# Changing a minibinder against a Bacillota PTS EIIB protein

The target was a PTS EIIB type-4 domain-containing protein from Bacillota.

Target sequence: MKEIKLVRIDDRLLHTQIILFWLKKFNINTIYIINNQLAKNKYLCQIYQLSTPPHISLKIFSIEQAIAYVNNQKNHRSSLRIMVLIKNLTNLVTLHKAGFLIDTVQIGGGILENVKSKRQVTNYILTKYHDEISYLISSNINIYCQNATDSEKIYIHTNHK

Starting binder sequence: MTEEEELIEILKKLKKEKKETGEEDEEYEMMKNASLAALARIKGIDNQDEINELFDEIMEEVE

Co-folded model of the target and the binder:
């Protein structure tokens, strides 16, 4: 979907690095968060609204709601510049199998904390998310890790092909 | 009560609840991270060190 500018996996979901830096970097005007636990917690959703700058639209979906949204593509607007936030790669794979069109995914958040080298990041991610990474790569989806906007991108590859 | 004051009270309540449950659950982390982001936005703070100092000050008041 050309309106989607960034698909980010972040185990912290919405936090200061996103609000202060990532929204600006990708010129985002709309945030989609896809998370079952968040979508059914109205109080937490209100806090998420408060954390979102007032000129940016926030929408929070369960996985089921997000799949229904993809199946009804009449909701697309050409002026949208969307960041999609998802807590883990497992949920991203579910969404992709249901028809989400994704070409690149960014991995960030606490999962990258205290990792110092490309090798350590790659090894950790491939070990933790082996099946998900294999699926995404086989689907021609680019995967990179980048926690902060000024951090180096670390692309995830496999050589099984 | 201002939005700022409400967010501060939320953070104080979260610390008290974590102390009582001892859990690192997902809802606690999500609410903490979003509340800190909201405070940073409202106060015009764009520096992670200042955000960390603000959080530490709030957490000291719970003790």

All structures and the effects of every change were computed predictions, not measurements.

## 1. M30I

Binder M30, on helix 2, lay among target L13, Q37, L44 and Y48. The predicted consequence of M30I for complex formation was a loss, so the starting design remained the current lead. The variant could not be placed reliably on the target. A shorter, β-branched side chain may have lacked methionine's flexible reach.

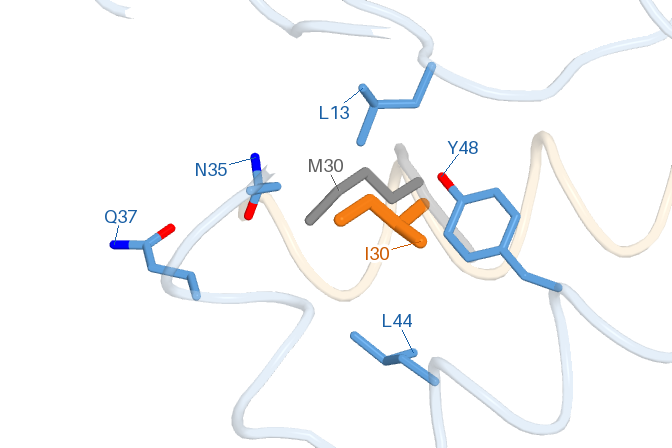
M30I with target L13, Q37, L44 and Y48, showing the old side chain in gray, the new in orange and target residues in blue. Throughout, dashed lines are the polar contacts of just the one model drawn; some don't hold up in repeat predictions, and the text doesn't count them.

## 2. I10W

I10W enlarged a helix 1 residue that rested against target I47. Predicted affinity worsened, and the change was dropped. No dependable arrangement of the complex emerged, though the indole may simply have been too bulky.

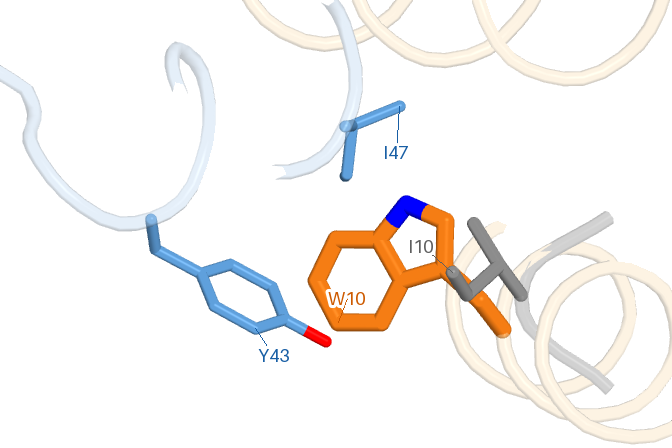
I10W beside target Y43 and I47.

## 3. E26Y, E27Y, M30L and R41Y

Binder E26 touched target K87, E27 hydrogen-bonded to target N41, and M30 occupied its largely hydrophobic site. Binder R41 met target P53 and hydrogen-bonded to the backbone of target L50. Introducing all four changes gave a decline in predicted binding, and the variant was set aside.

Y26 stayed against target K87 and bonded to the backbone of target D11. Y27 met target L44, L30 shifted to target R12 and L13, and Y41 reached target I19, L20, P53 and H55. No single change could be blamed.

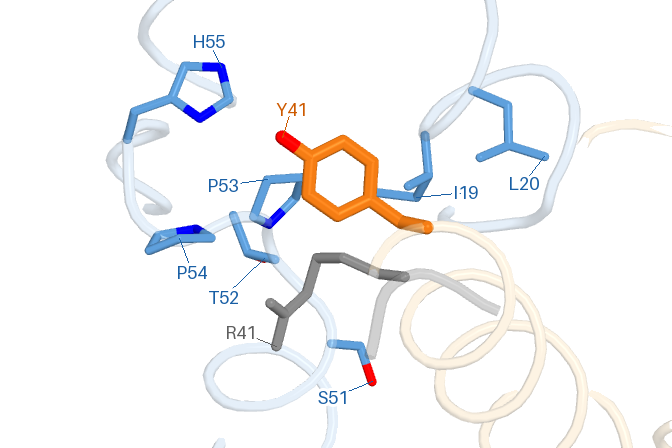
R41Y with target I19, L20, P53 and H55.

## 4. E26H

E26H replaced only the glutamate beside target K87. The computed result was a loss in complex formation, so glutamate stayed. Histidine made a hydrogen bond to that lysine, but a mostly neutral ring probably complemented its positive charge less well than a carboxylate.

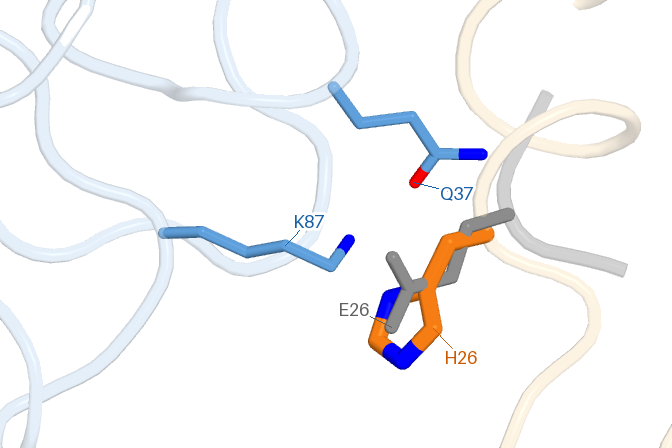
E26H near target Q37 and K87.

## 5. M31D

Binder M31, on helix 2, leaned against target Y43 and L44. With M31D, predicted affinity worsened sharply, and the change was rejected. The binder had no trustworthy position on the target, plausibly because stripping water from a charged group beside these hydrophobic residues was costly.

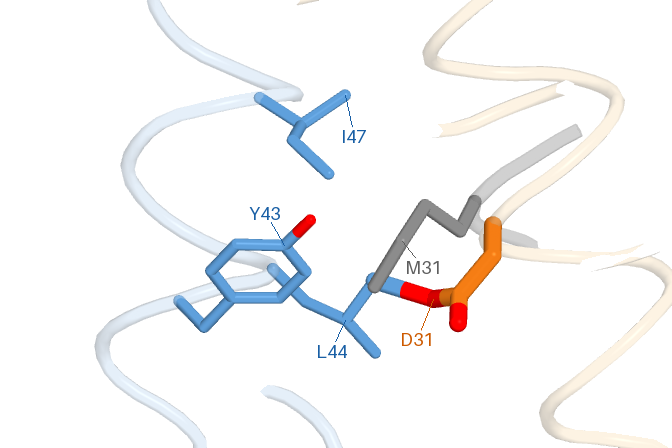
M31D with target Y43, L44 and I47.

## 6. I10H, M30W, L36I and A38E

This variant changed binder I10, against target I47, and M30, near target L44 and Y48. It also replaced L36, which grazed target T16, and A38, which faced target L50 and S51. Together they produced a steep decline in expected binding, and none was kept. The complex was too uncertain to read. Bulk at position 30 and charge at 38 were reasonable suspects, but neither was isolated.

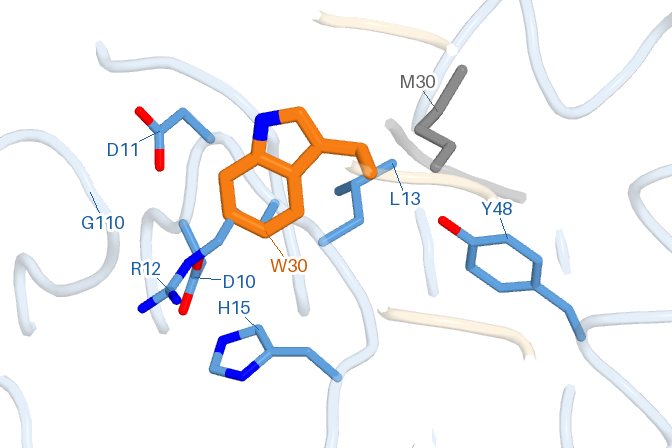
M30W, with the variant laid onto the earlier design's pose, near target R12, L13, H15 and Y48.

## 7. E3D

E3D shortened an acidic residue early in helix 1 that touched target L50. It made essentially no difference to predicted complex formation and was not adopted. Aspartate still reached that leucine, and binder L7 gained contact with target I47. Side-chain length seemed unimportant here.

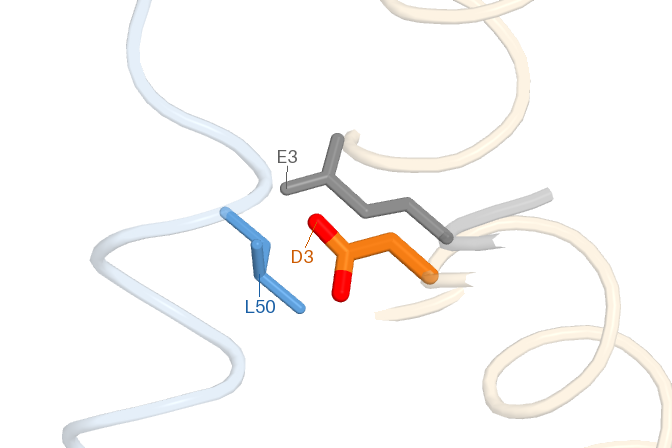
E3D beside target L50.

## 8. N33H

Binder N33, midway along helix 2, sat against target H15. With N33H, predicted affinity improved, and this variant became the current lead. The histidine lay against target R12 instead. Its flat ring may have offered the arginine a broader surface than an amide could.

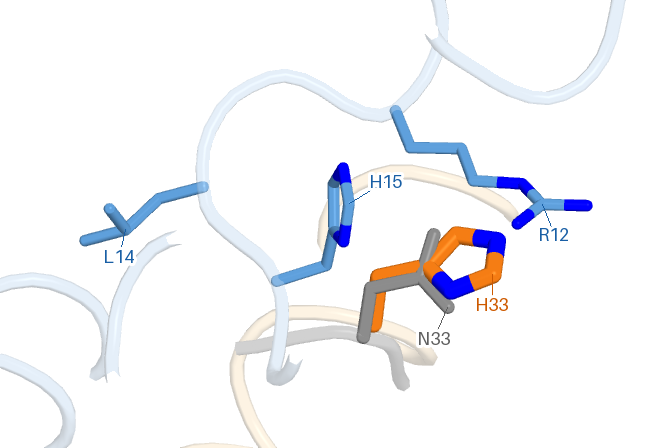
N33H with target R12, L14 and H15.

## 9. A34V

Binder A34, on helix 2, faced target Y48. Introducing A34V gave no appreciable shift in modelled binding, so alanine stayed. Valine touched target I47 as well as Y48, while binder L7 and I42 reached target L50. The cost of fitting a branched residue into this helix may have offset the added contact.

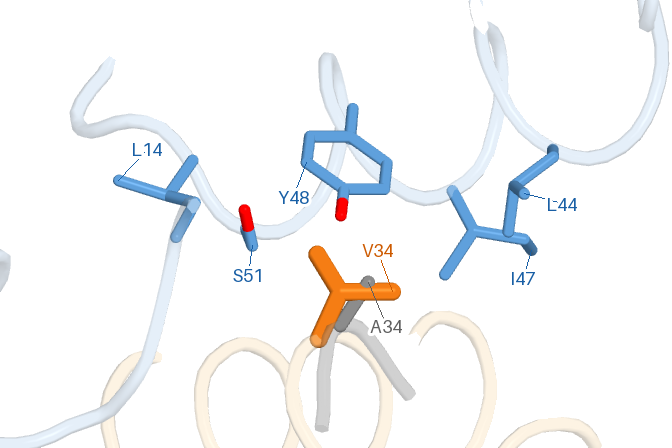
A34V among target L44, I47, Y48 and S51.

## 10. E3I

In the current lead, binder E3 only brushed target L50. The predicted consequence of E3I was negligible, and it was not retained. Isoleucine settled more fully against the leucine, suggesting that hydrophobic contact from this end of the helix was worth little.

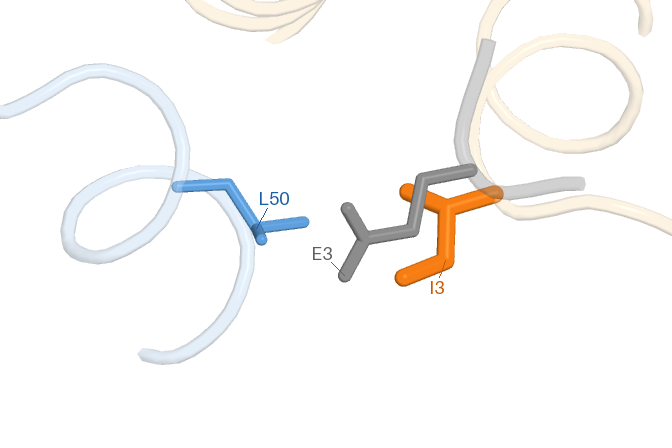
E3I next to target L50.

## 11. L7V, M30T, H33E and S35F

Binder L7 and S35 both skimmed target I47, M30 touched target Q37 and L44, and H33 met target R12. With all four replaced, predicted affinity worsened, and the current lead stood.

V7 and F35 both engaged target I47, V7 also reached target L50, and E33 remained against target R12. T30, however, merely grazed target Y48 and K87, and binder E26 and M31 lost contacts. Shortening position 30 was a plausible cause, given M30I, but could not be separated from the other changes.

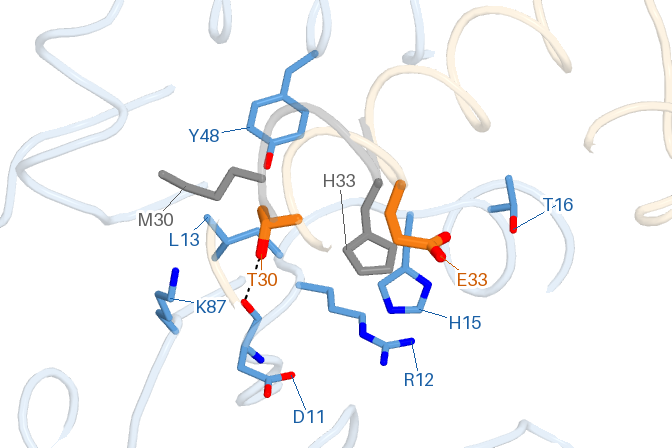
M30T and H33E with target R12, L13, Y48 and K87.

## 12. E3S

E3S put a small polar residue where glutamate had grazed target L50. It brought no real shift in predicted binding and was left behind. Serine's contact with the leucine was just as marginal, again suggesting a permissive position.

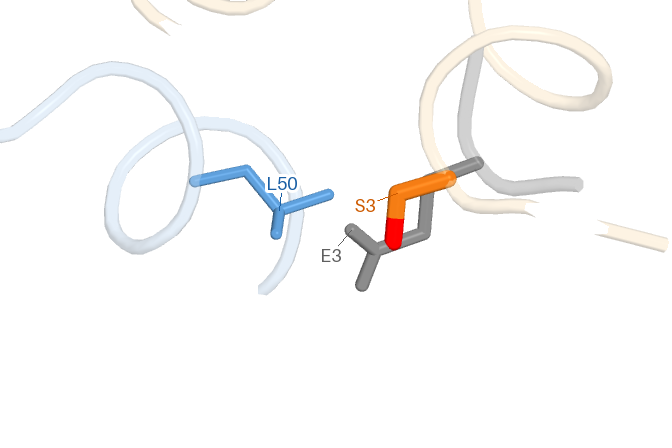
E3S near target L50.

## 13. R41Y

Binder R41, late in helix 2, touched target P53 and hydrogen-bonded to the backbone of target L50. Made alone, R41Y brought a gain in predicted complex formation and joined N33H in the current lead.

The tyrosine lay against target I19, L20 and P53, a nonpolar patch that probably suited a ring better than a charged group. The backbone bond disappeared, as did one between binder Q48 and target T16, while binder E27 gained one to target Q37. In variant 3, the accompanying changes had probably masked the benefit, although that design also lacked H33.

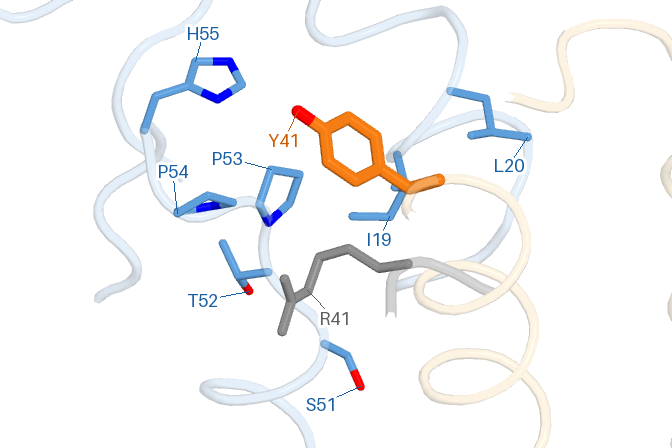
R41Y among target I19, L20, P53 and P54.

## 14. E26S

Binder E26 now formed a salt bridge with target K87. With E26S, computed affinity worsened greatly, and glutamate was retained. Serine hydrogen-bonded to target Q37 instead, while binder E27 lost its own bond to that residue. Taken with E26H, this pointed to a need for negative charge within reach of the lysine.

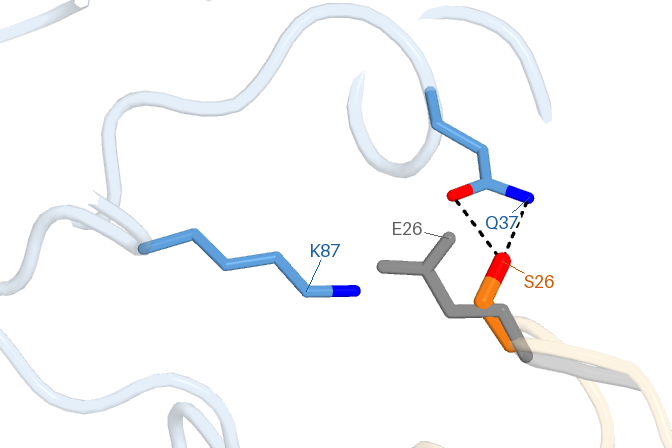
E26S with target Q37 and K87.

## 15. S35N

Binder S35, on helix 2, made only glancing contact with target I47 and S51. Introducing S35N caused a large decline in predicted binding, so serine stayed. No reliable binding geometry emerged, and serine's sparse contacts did not explain the size of the effect.

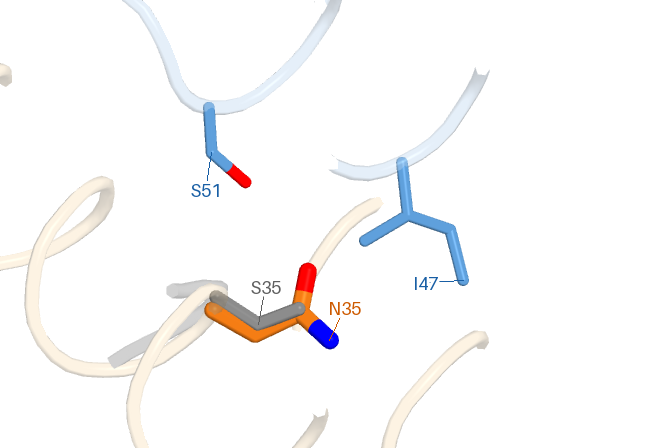
S35N, with the variant superposed on the earlier design's pose, beside target I47 and S51.

## 16. E3Q, E6K, L14F and E27L

On binder helix 1, E3 and E6 touched target L50, while L14 had no consistent partner. On helix 2, E27 hydrogen-bonded to target Q37 and N41. The predicted consequence of the four changes was a large gain in complex formation, and all entered the current lead.

F14 reached target Y43 and L44, and L27 rested against target Q37 without the former hydrogen bonds. K6 stayed on target L50, which Q3 only brushed. Binder I10 added contacts with target Y43 and Q46, although M30 and M31 lost some of theirs. Helix 1 appeared to cover more of the hydrophobic surface, and removing three negative charges may also have mattered, but the credit belonged to the set.

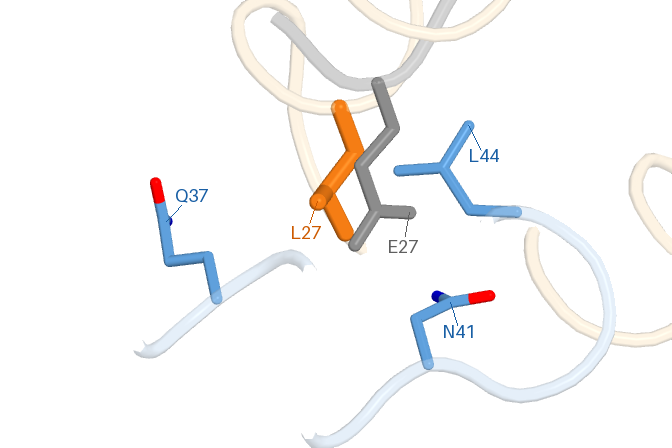
E27L with target Q37, N41 and L44.

## 17. E17Q

E17Q neutralized a helix 1 residue lying against target Y43. Predicted affinity held about level, and the current lead was unchanged. Glutamine kept the contact, while binder M31 reached target I47 and binder A37 reached target I19. The charge at position 17 apparently mattered little.

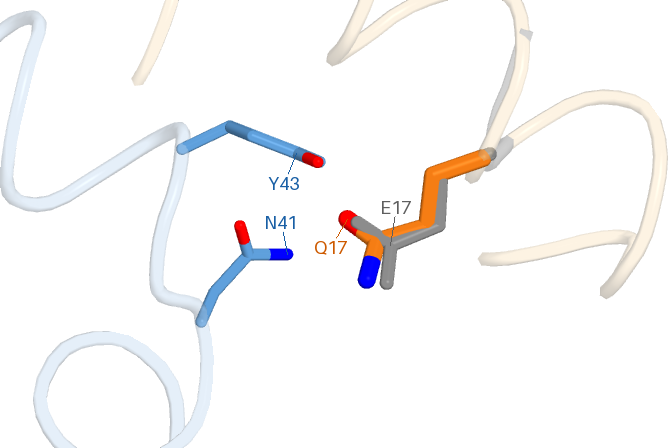
E17Q near target N41 and Y43.

## 18. K13M, E17T, A40N and Y41F

Binder K13 and E17 both touched target Y43, A40 skimmed target T16 and L20, and Y41 lay against target I19, P53 and P54. Introducing these changes gave a decline in expected binding, and none was carried forward.

M13 and T17 stayed on target Y43, and N40 hydrogen-bonded to target T16. F41 kept target P53 but traded its other partners for target S51 and T52. Binder E26 lost its salt bridge to target K87, and binder M30 left target L44. Those losses could have explained the decline, though which change caused them was unclear.

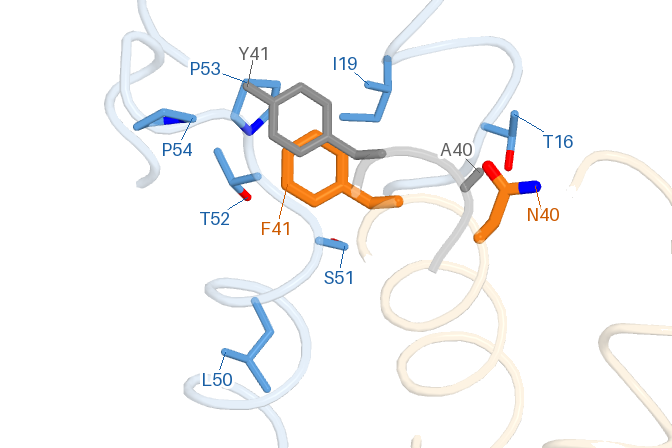
Y41F and A40N with target T16, I19, S51, T52 and P53.

## 19. A34V

A34V was tried again in the current lead, where the alanine still faced target Y48. This time the predicted effect on complex formation was a loss, and alanine remained. Valine touched target L14, Y48 and S51, and binder Q3 bonded to the backbone of target L50. However, binder L7 lost target I47 and L50, and binder F14 lost target Y43. Bulk tolerated in variant 9 may now have disturbed the more extensive fit of helix 1.

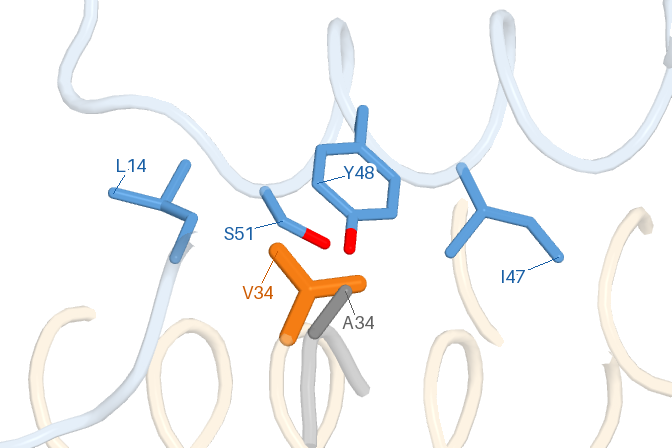
A34V with target L14, I47, Y48 and S51.

## The best design and what the target favored

Variant 16 was the best overall, carrying E3Q, E6K, L14F, E27L, N33H and R41Y. Its predicted binding was far better than the starting design's, and its interface was modelled with confidence.

Final binder sequence: MTQEEKLIEILKKFKKEKKETGEEDELYEMMKHASLAALAYIKGIDNQDEINELFDEIMEEVE

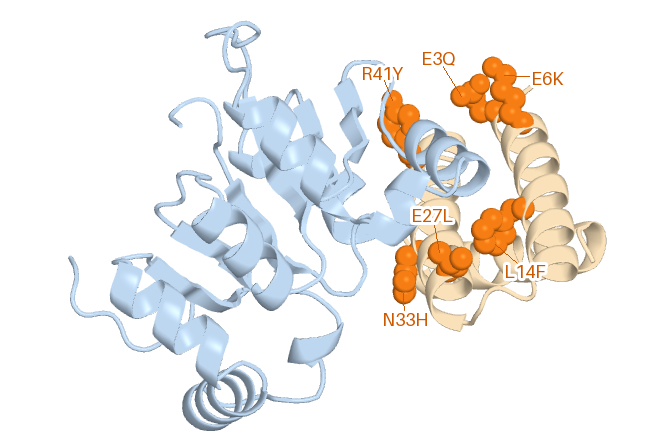
The whole final complex, with the target in pale blue, the binder in pale orange and side chains that differ from the start as orange spheres.

The predictions favored broad coverage of target Y43, L44, I47 and L50 by hydrophobic binder residues L7, I10 and F14 on helix 1, flanked by the long side chains of K6, K13 and E17. On helix 2, they favored glutamate at 26 opposite target K87, flexible methionine at 30 against target L44, histidine at 33 beside target R12, and tyrosine at 41 on target I19, P53 and P54. Alanines at binder 34, 37 and 38 sat against target Y48, H15 and S51, respectively. Binder F14 and L27 were supported only as part of a group, while position 3 tolerated varied side chains and position 17 did not need its charge.

The predictions argued against removing the acid at binder position 26, shortening 30, or placing tryptophan at 10, aspartate at 31 or asparagine at 35. Valine at 34 was neutral at best. New hydrogen bonds or extra contacts alone did not ensure better predicted binding, particularly when the salt bridge or the fit of helix 1 was lost in exchange.